A tryptophan held between a tyrosine and an aspartate, in a loop, is the most distinctive feature of this site. It belongs to the reverse transcriptase zinc-binding domain-containing protein of Brachypodium distachyon, and the binder is a nanobody. The structures and effects described here are all computed: plausible predictions from a structural model, not measurements.

Target sequence: MMNRRHCNRSDNSSCKLCLLNVLEDCDHLFFTCPFSVSCWGSLDIYWDMSMDIRDRVRAAKASFSGPSFIMIFLCAAWHIWKQRNSFIFDRSPPSLSSWFAGFKQELFLLSHRIKENHRSILLAWL

Starting nanobody: DVQLQESGGGLVQAGGSLRLSCAASGSSGDIIIMGWWRQAPGKEREFVARIFVDGPHQLADSVKGRFTISIDSAENTLALQMNRLKPEDTAVYYCFAYGARKYWGQGTQVTVSS

Structure prediction before any mutation:
Amino acid sequence: MMNRRHCNRSDNSSCKLCLLNVLEDCDHLFFTCPFSVSCWGSLDIYWDMSMDIRDRVRAAKASFSGPSFIMIFLCAAWHIWKQRNSFIFDRSPPSLSSWFAGFKQELFLLSHRIKENHRSILLAWL
Amino acid sequence: DVQLQESGGGLVQAGGSLRLSCAASGSSGDIIIMGWWRQAPGKEREFVARIFVDGPHQLADSVKGRFTISIDSAENTLALQMNRLKPEDTAVYYCFAYGARKYWGQGTQVTVSS
């Protein structure tokens, strides 16, 4: 089933929920857009765009010195999406400081769902 | 390709100041992030400061209030003003740039004597 009706765009091929196709269709939004690059860089995450999405994420994970990479990646990407939507629907310009504040707060809340040893490391990194 | 050349390192007394510079040459138009990392003897390379082309900057907690990062867009030069230096700031300082990929300078030694 193609993604249809997200963000009130009918039959939009830029679906966020189709992971492999969305990331290929949304490579700019999440990986190469200067705003998004700034978000990733503030977390010391840098992408090798010569790789496909699976290898790109695996390589970034291997280079990442912090804990819980997949949780951090998904949370950070989600907040990039929220900044995009706020710009489109509320005319709020993207803001690195706003993104970072929202990312930190949500990651802190999510930390209560993981094992104690991993939570301690994550909070120290945060 | 981007080439990074650091300058301005040296020996300074504790409490003193230094200004590091990093000249970027080559196809630098795609650079979005520039910054400084440092590596002390026997330690891992650590983040010091970064600046995003169109605005914000971030500083490591250990240097906030003492270091300032800036870009001279006319000269395509990254600067790090280091004030109130401490012996703990002794390290090799590396210029860093990122756009399509990572670029590192060769490093410049900063030594802070007590």

Residues are counted sequentially along each chain shown, not by an antibody scheme. The tryptophan is the target's W47. Its loop also supplies D44, Y46, D48 and M49, while nearby helices offer P34, V37 and L96 as greasy surface and S38, G41 and S42 as small or polar surface. In the starting model, the nanobody's CDR1 residues I32 and I33 lie on V37. In CDR2, R50 pairs with D44 and F52 covers S38, S42 and L96. In CDR3, F96 and Y98 meet Y46.

## Mutant 1: P56D

This mutant makes a single change in CDR2, P56D, and computed binding goes up by a large margin. In the parent sequence, P56 rests against the target's L96, and D56 does the same. The one new contact is made by a neighbor: the side chain of Q58 now hydrogen-bonds to the backbone of the target's S42. That bond may contribute, but the contacts don't fully explain so large a rise. D56 is carried forward.

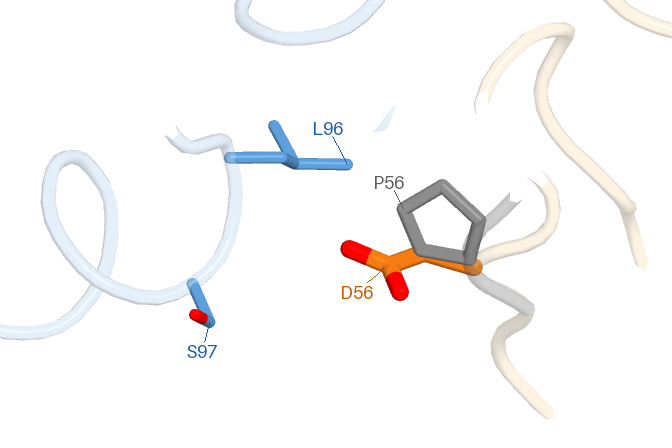
Close-up of P56D beside the target's L96 and S97, with the old side chain in gray, the new one in orange and the target in blue. The close-ups each come from a single predicted structure, whose polar contacts are dashed; the text counts only contacts that most of the models share.

## Mutant 2: S28T/I32L/D54S

Two changes in CDR1, S28T and I32L, join one in CDR2, D54S. Together they send computed binding up again, by a plain step. Position 28 has no steady contact with the target before or after. L32 keeps the greasy contact that I32 made with P34 and V37, as expected from two side chains of equal size. D54 only grazed L96, and S54 gives up even that. The contacts don't account for the gain, and nothing separates the three changes. All three join the parent sequence.

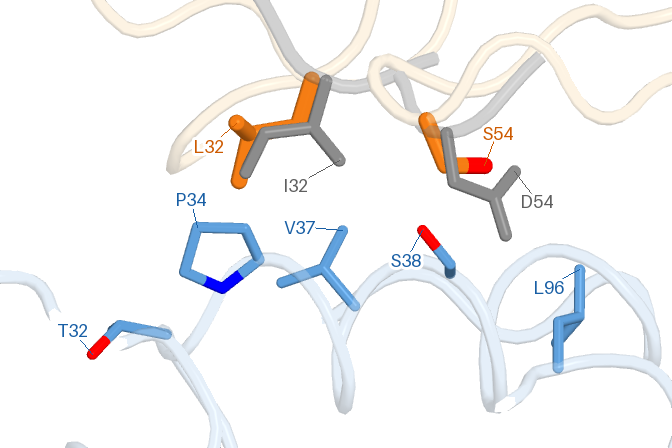
Close-up of I32L and D54S near the target's T32, P34, V37, S38 and L96.

## Mutant 3: F96I/Y98E

Both changes, F96I and Y98E, fall in CDR3, and computed binding goes down sharply. In the parent sequence, F96 lies against the target's Y46. Y98 touches V37, Y46 and W47, and its side chain hydrogen-bonds to the backbone of W47. The model can't place the mutant with confidence, so its new contacts are unknown. A likely problem is E98, which would put a charge where an aromatic ring met mostly greasy surface. The parent sequence stays.

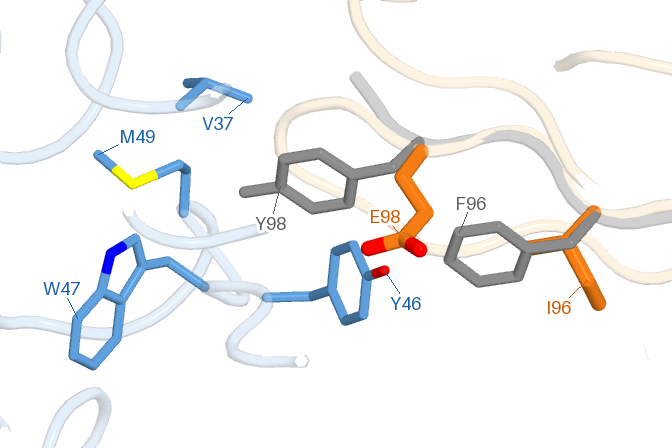
Close-up of F96I and Y98E, laid onto the earlier pose, with the target's V37, Y46, W47 and M49.

## Mutant 4: D56E/F96R/R101N

Here D56E in CDR2 is combined with F96R and R101N in CDR3, and the model expects far weaker binding. E56 looks sound by itself: it still touches L96, and its side chain gains a hydrogen bond to the backbone of the target's S97. R96 still reaches Y46, while N101 loses a faint contact with W47. Around them, I33 lets go of Y46, and R50 loses its hydrogen bond to Y46 and its packing on G41. Perhaps R96, a second positive charge at Y46, disturbs R50. The parent sequence is unchanged.

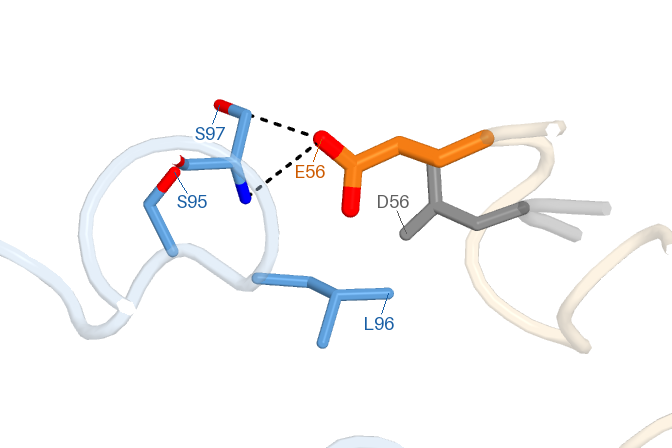
Close-up of D56E beside the target's S95, L96 and S97.

## Mutant 5: Y98G

Only Y98G, in the middle of CDR3, is changed, and computed binding drops steeply. Glycine has no side chain to replace the tyrosine's contacts with V37, Y46 and W47, or its hydrogen bond to the W47 backbone. The loss spreads: R50 no longer hydrogen-bonds to Y46, and A100 loses both its packing on M49 and its backbone-to-backbone hydrogen bond there. The binder's framework residue W37 now touches D44, which is evidently poor compensation. With one change, the predicted fall belongs to position 98. The parent sequence stays.

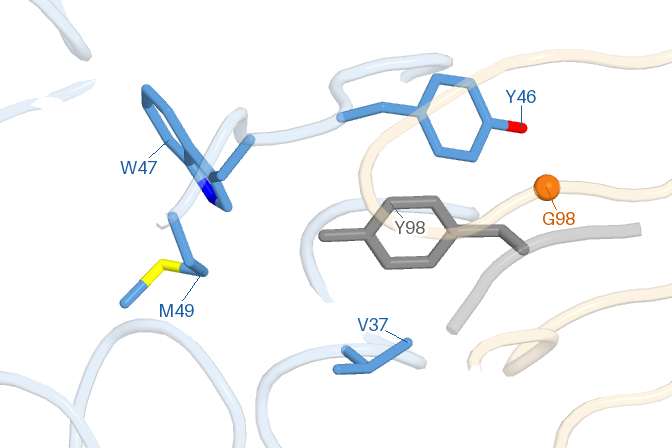
Close-up of Y98G near the target's V37, Y46, W47 and M49.

## Mutant 6: R50L/K102Q

R50L in CDR2 and K102Q in CDR3 each remove a positive charge, and computed binding goes down a long way. R50 is the busiest polar residue in the parent sequence: it forms a salt bridge with D44 and hydrogen bonds to Y46 and to the backbone of G41 and S42. K102 lies against Y46. The mutant has no reliable pose. Leucine can't pair with D44, which probably matters, though K102Q may share the blame. Neither change is kept.

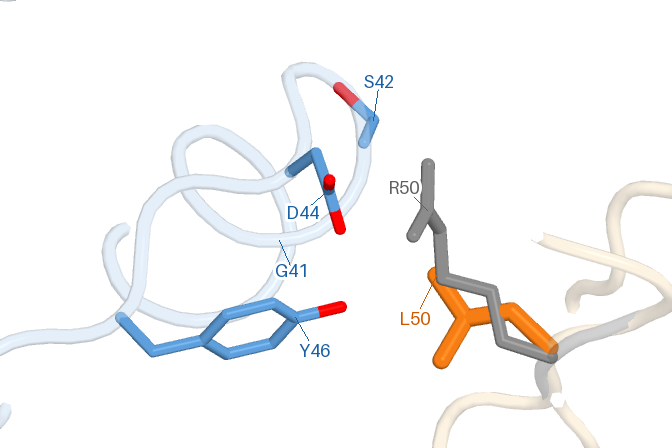
Close-up of R50L, laid onto the earlier pose, with the target's G41, S42, D44 and Y46.

## Mutant 7: I33F/Y98T/K102R

I33F in CDR1 comes with Y98T and K102R in CDR3, and predicted binding falls heavily. The binder also settles in a different pose. F33 now meets the target's F100 and L126 instead of V37 and Y46, T98 touches S42, and the side chain of R102 hydrogen-bonds to the backbone of S42, W125 and L126. Threonine is too small to replace tyrosine's broad contact, which may help loosen the original arrangement. The three changes can't be separated, and the parent sequence stands.

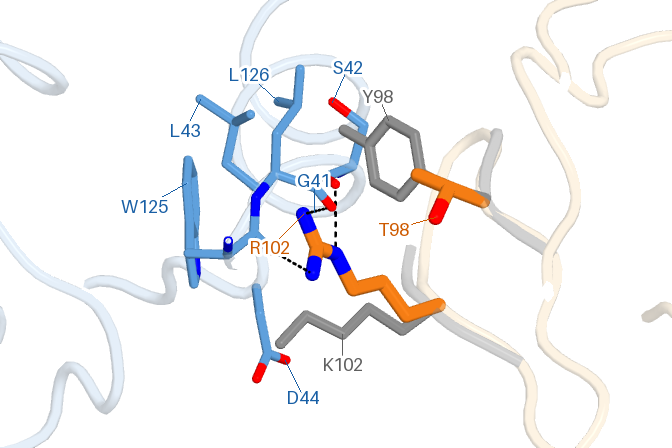
Close-up of Y98T and K102R, with the old binder laid onto the new pose, near the target's G41, S42, L43, D44, W125 and L126.

## Mutant 8: F52W/Y98P

F52W enlarges an aromatic residue in CDR2, while Y98P replaces one in CDR3. For the pair, computed binding goes down by a wide margin. F52 had covered S38, G41, S42 and L96; where W52 would go is uncertain, because the model offers no trustworthy pose. Proline lacks both the ring and the hydroxyl that Y98 brings to the W47 region, a probable reason for the fall. Whether W52 does harm of its own can't be told. The parent sequence remains.

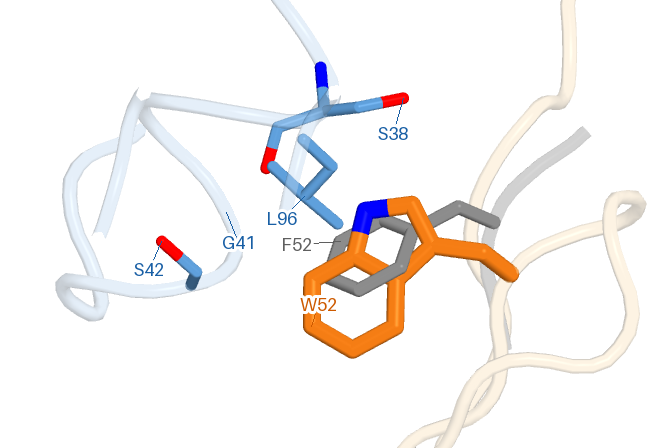
Close-up of F52W near the target's S38, G41, S42 and L96.

## Mutant 9: L32F/F52V

The changes are L32F in CDR1 and F52V in CDR2, and the outcome is a large predicted loss of binding. In the parent sequence, L32 sits on P34 and V37, and F52 spreads over S38, G41, S42 and L96. No dependable pose shows what replaces these contacts. Valine is much smaller than phenylalanine and would probably cover less of that surface, but L32F could be at fault too. Both are dropped.

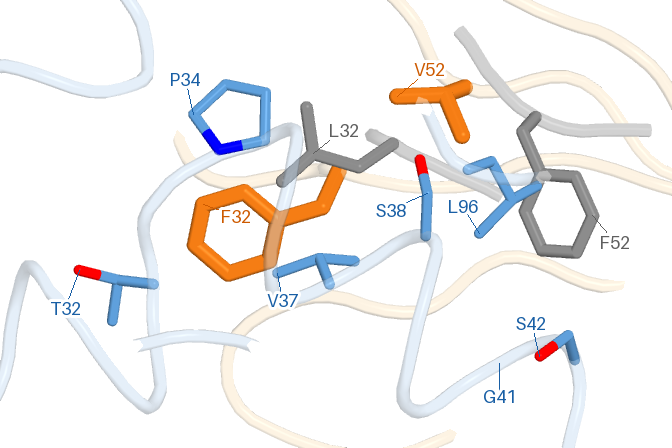
Close-up of L32F and F52V near the target's T32, P34, V37, S38, G41, S42 and L96.

## Mutant 10: L32M/Y98N

With L32M in CDR1 and Y98N in CDR3, computed binding again goes down strongly. M32 keeps the contacts with P34 and V37. N98 holds on to Y46 but loses V37, W47 and the hydrogen bond to the W47 backbone. Elsewhere, F52 leaves S42 and A100 leaves M49, while Q58 gains a hydrogen bond to S42. Asparagine is polar but has no aromatic ring, which may be why it can't stand in for tyrosine. The parent sequence is kept.

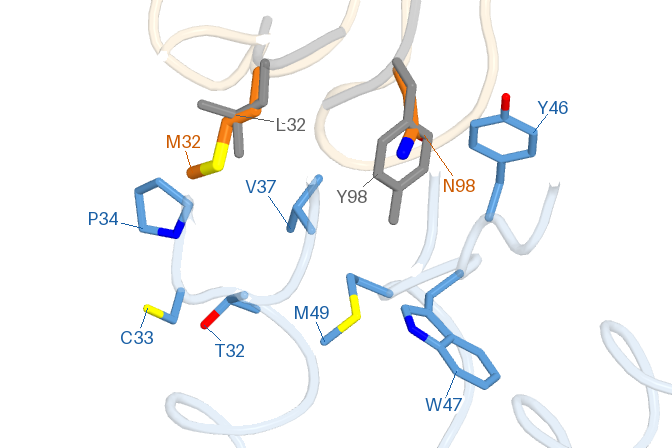
Close-up of L32M and Y98N near the target's T32, C33, P34, V37, Y46, W47 and M49.

## Mutant 11: V53I

V53I, a lone change in CDR2, leaves computed binding about where it was. V53 makes only a glancing contact with the target's P34, and I53 does likewise. One extra carbon on a side chain at the margin seems to have little to act on. With no clear gain, the parent sequence keeps V53.

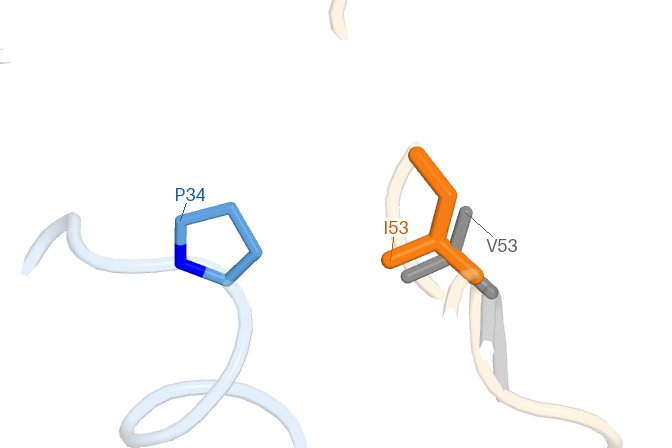
Close-up of V53I beside the target's P34.

## Mutant 12: Y98K

Y98K stands alone in CDR3, and it takes computed binding down severely. The tyrosine's contacts with V37, Y46 and W47 have no confident replacement in the model. Lysine is long enough to reach but has no ring, and its charge probably suits this largely greasy pocket poorly. The parent sequence stays.

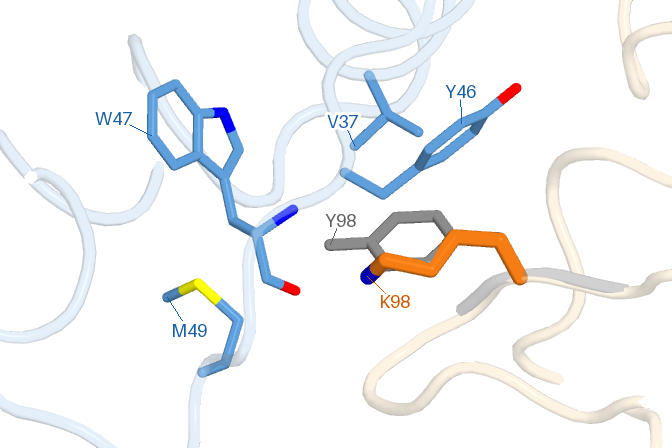
Close-up of Y98K, laid onto the earlier pose, with the target's V37, Y46, W47 and M49.

## Mutant 13: G99A/A100R

Two neighbors in CDR3 change, G99A and A100R, and computed binding goes up plainly. Position 99 has no steady contact with the target in either version. R100 keeps what A100 had: packing on M49 and a backbone-to-backbone hydrogen bond with it. The listed contacts are therefore the same, and they don't explain the gain or say which change brings it. A99 and R100 enter the parent sequence.

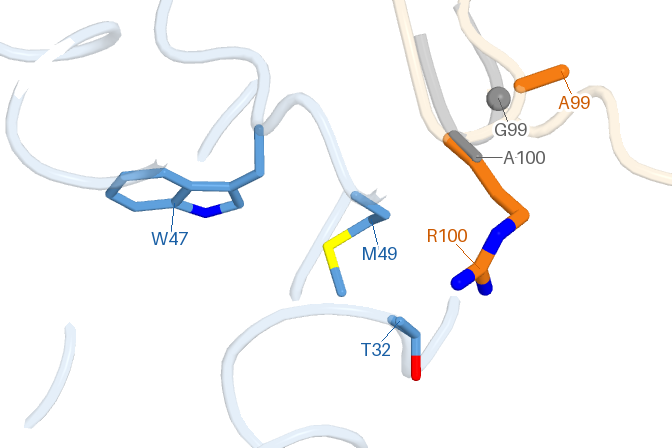
Close-up of G99A and A100R near the target's T32, W47 and M49.

## Mutant 14: R50Q/F96V

R50Q in CDR2 is paired with F96V in CDR3, and predicted binding drops a long way. R50's salt bridge with D44 and F96's contact with Y46 are both at stake, and no confident pose shows what survives. Glutamine is polar but uncharged, so it can't restore the salt bridge; valine also lacks the ring of F96. The two effects can't be divided. The parent sequence holds.

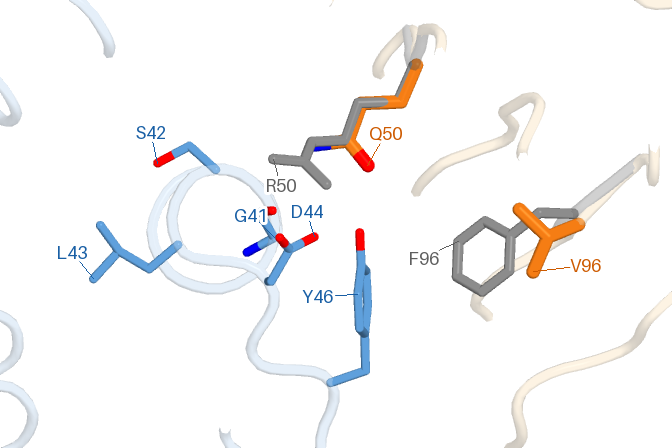
Close-up of R50Q and F96V, laid onto the earlier pose, with the target's G41, S42, L43, D44 and Y46.

## Mutant 15: F52S/D56M/Q58E

All three changes, F52S, D56M and Q58E, lie in CDR2, and computed binding goes down, clearly but less drastically than in the steepest falls. S52 trades the broad cover of F52 for a hydrogen bond to S38, and S54 adds another to the same residue. M56 touches S38 as well as L96, while E58 only skims S42. The new polar contacts probably don't repay the lost aromatic surface, though the changes aren't separable. None is kept.

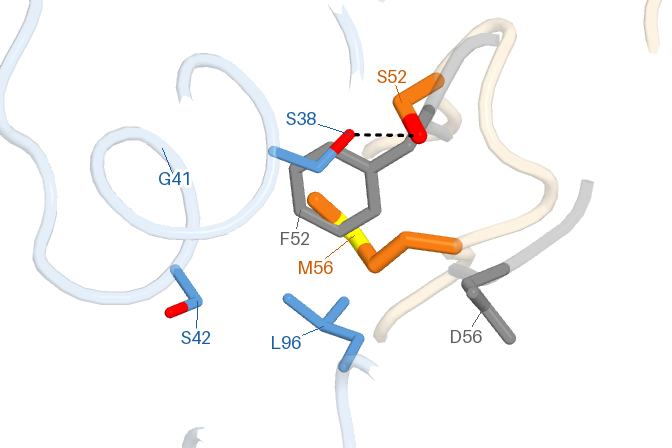
Close-up of F52S and D56M near the target's S38, G41, S42 and L96.

## Mutant 16: R50N/F96Y/R100Y

R50N in CDR2 joins F96Y and R100Y in CDR3, and the result is a plain fall in computed binding. Y96 keeps its place on Y46 and adds a hydrogen bond to it. Y100 retains its M49 contacts and reaches T32, and R101 forms a salt bridge with D48. Against these gains, N50 merely brushes G41 and Y46. Losing R50's charge pairing with D44 is the likeliest cost. The parent sequence stays.

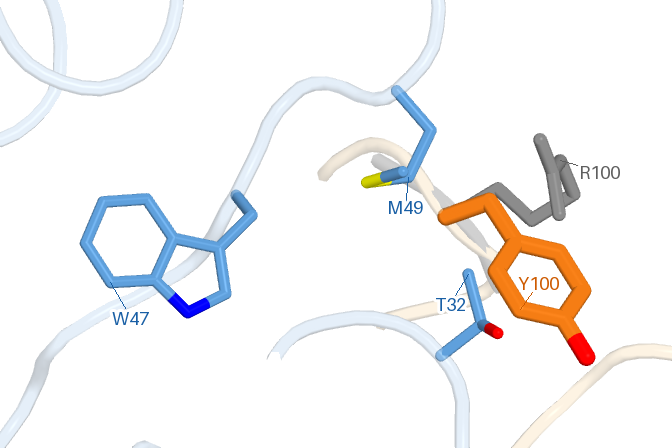
Close-up of R100Y near the target's T32, W47 and M49.

## Mutant 17: L32W/V53A/Y98R

L32W in CDR1, V53A in CDR2 and Y98R in CDR3 together push computed binding far down. The model has no confident pose, so the fate of the contacts with P34, V37, Y46 and W47 is unknown. Arginine, like lysine, brings charge without an aromatic ring, a probable handicap at position 98. The bulky W32 may also contribute. The parent sequence is retained.

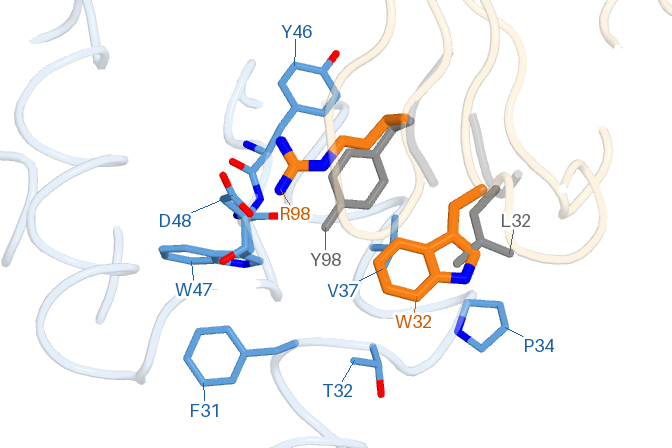
Close-up of L32W and Y98R, laid onto the earlier pose, with the target's F31, T32, P34, V37, Y46, W47 and D48.

## What this target wants from a binder

The best design is the parent sequence as it stands after G99A/A100R. It also carries P56D and S28T/I32L/D54S, and its computed binding is far above the start.

Final nanobody: DVQLQESGGGLVQAGGSLRLSCAASGSTGDILIMGWWRQAPGKEREFVARIFVSGDHQLADSVKGRFTISIDSAENTLALQMNRLKPEDTAVYYCFAYARRKYWGQGTQVTVSS

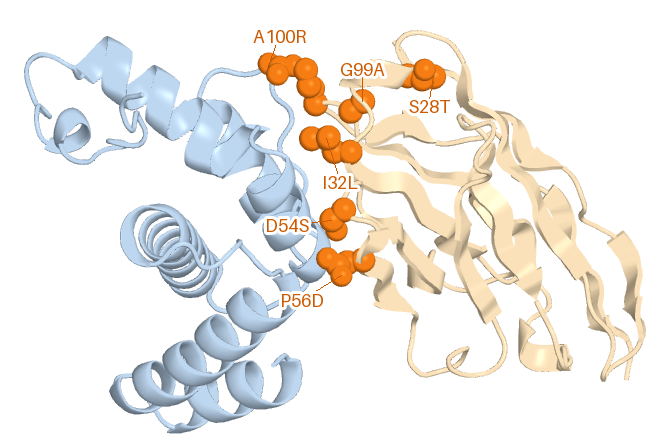
The whole final complex, with the target in pale blue, the binder in pale orange and the side chains that differ from the start as orange spheres.

The predictions favor, above all, a tyrosine at binder position 98, where a ring meets V37, Y46 and W47 and a side-chain hydrogen bond reaches the W47 backbone. Glycine and lysine each fail there alone, and every other replacement sits in a mutant that falls sharply.

Position 50 favors arginine, which pairs with the target's D44; leucine, glutamine and asparagine all appear in weaker mutants, though always in company. The same caution applies to the aromatic residues F52, over S38, G41, S42 and L96, and F96, on Y46: smaller or charged substitutes coincide with losses, but so do W52 and Y96.

At position 32, a medium greasy side chain such as leucine suits P34 and V37, while larger aromatic ones appear only in failing combinations. Aspartate at 56 is the best-supported single improvement, even though its contacts don't fully say why. A99 and R100 are favored as a pair, and position 53 tolerates isoleucine. The predictions advise against giving up the ring at 98 or the positive charge at 50, and against counting new hydrogen bonds as sure repayment for lost core contacts.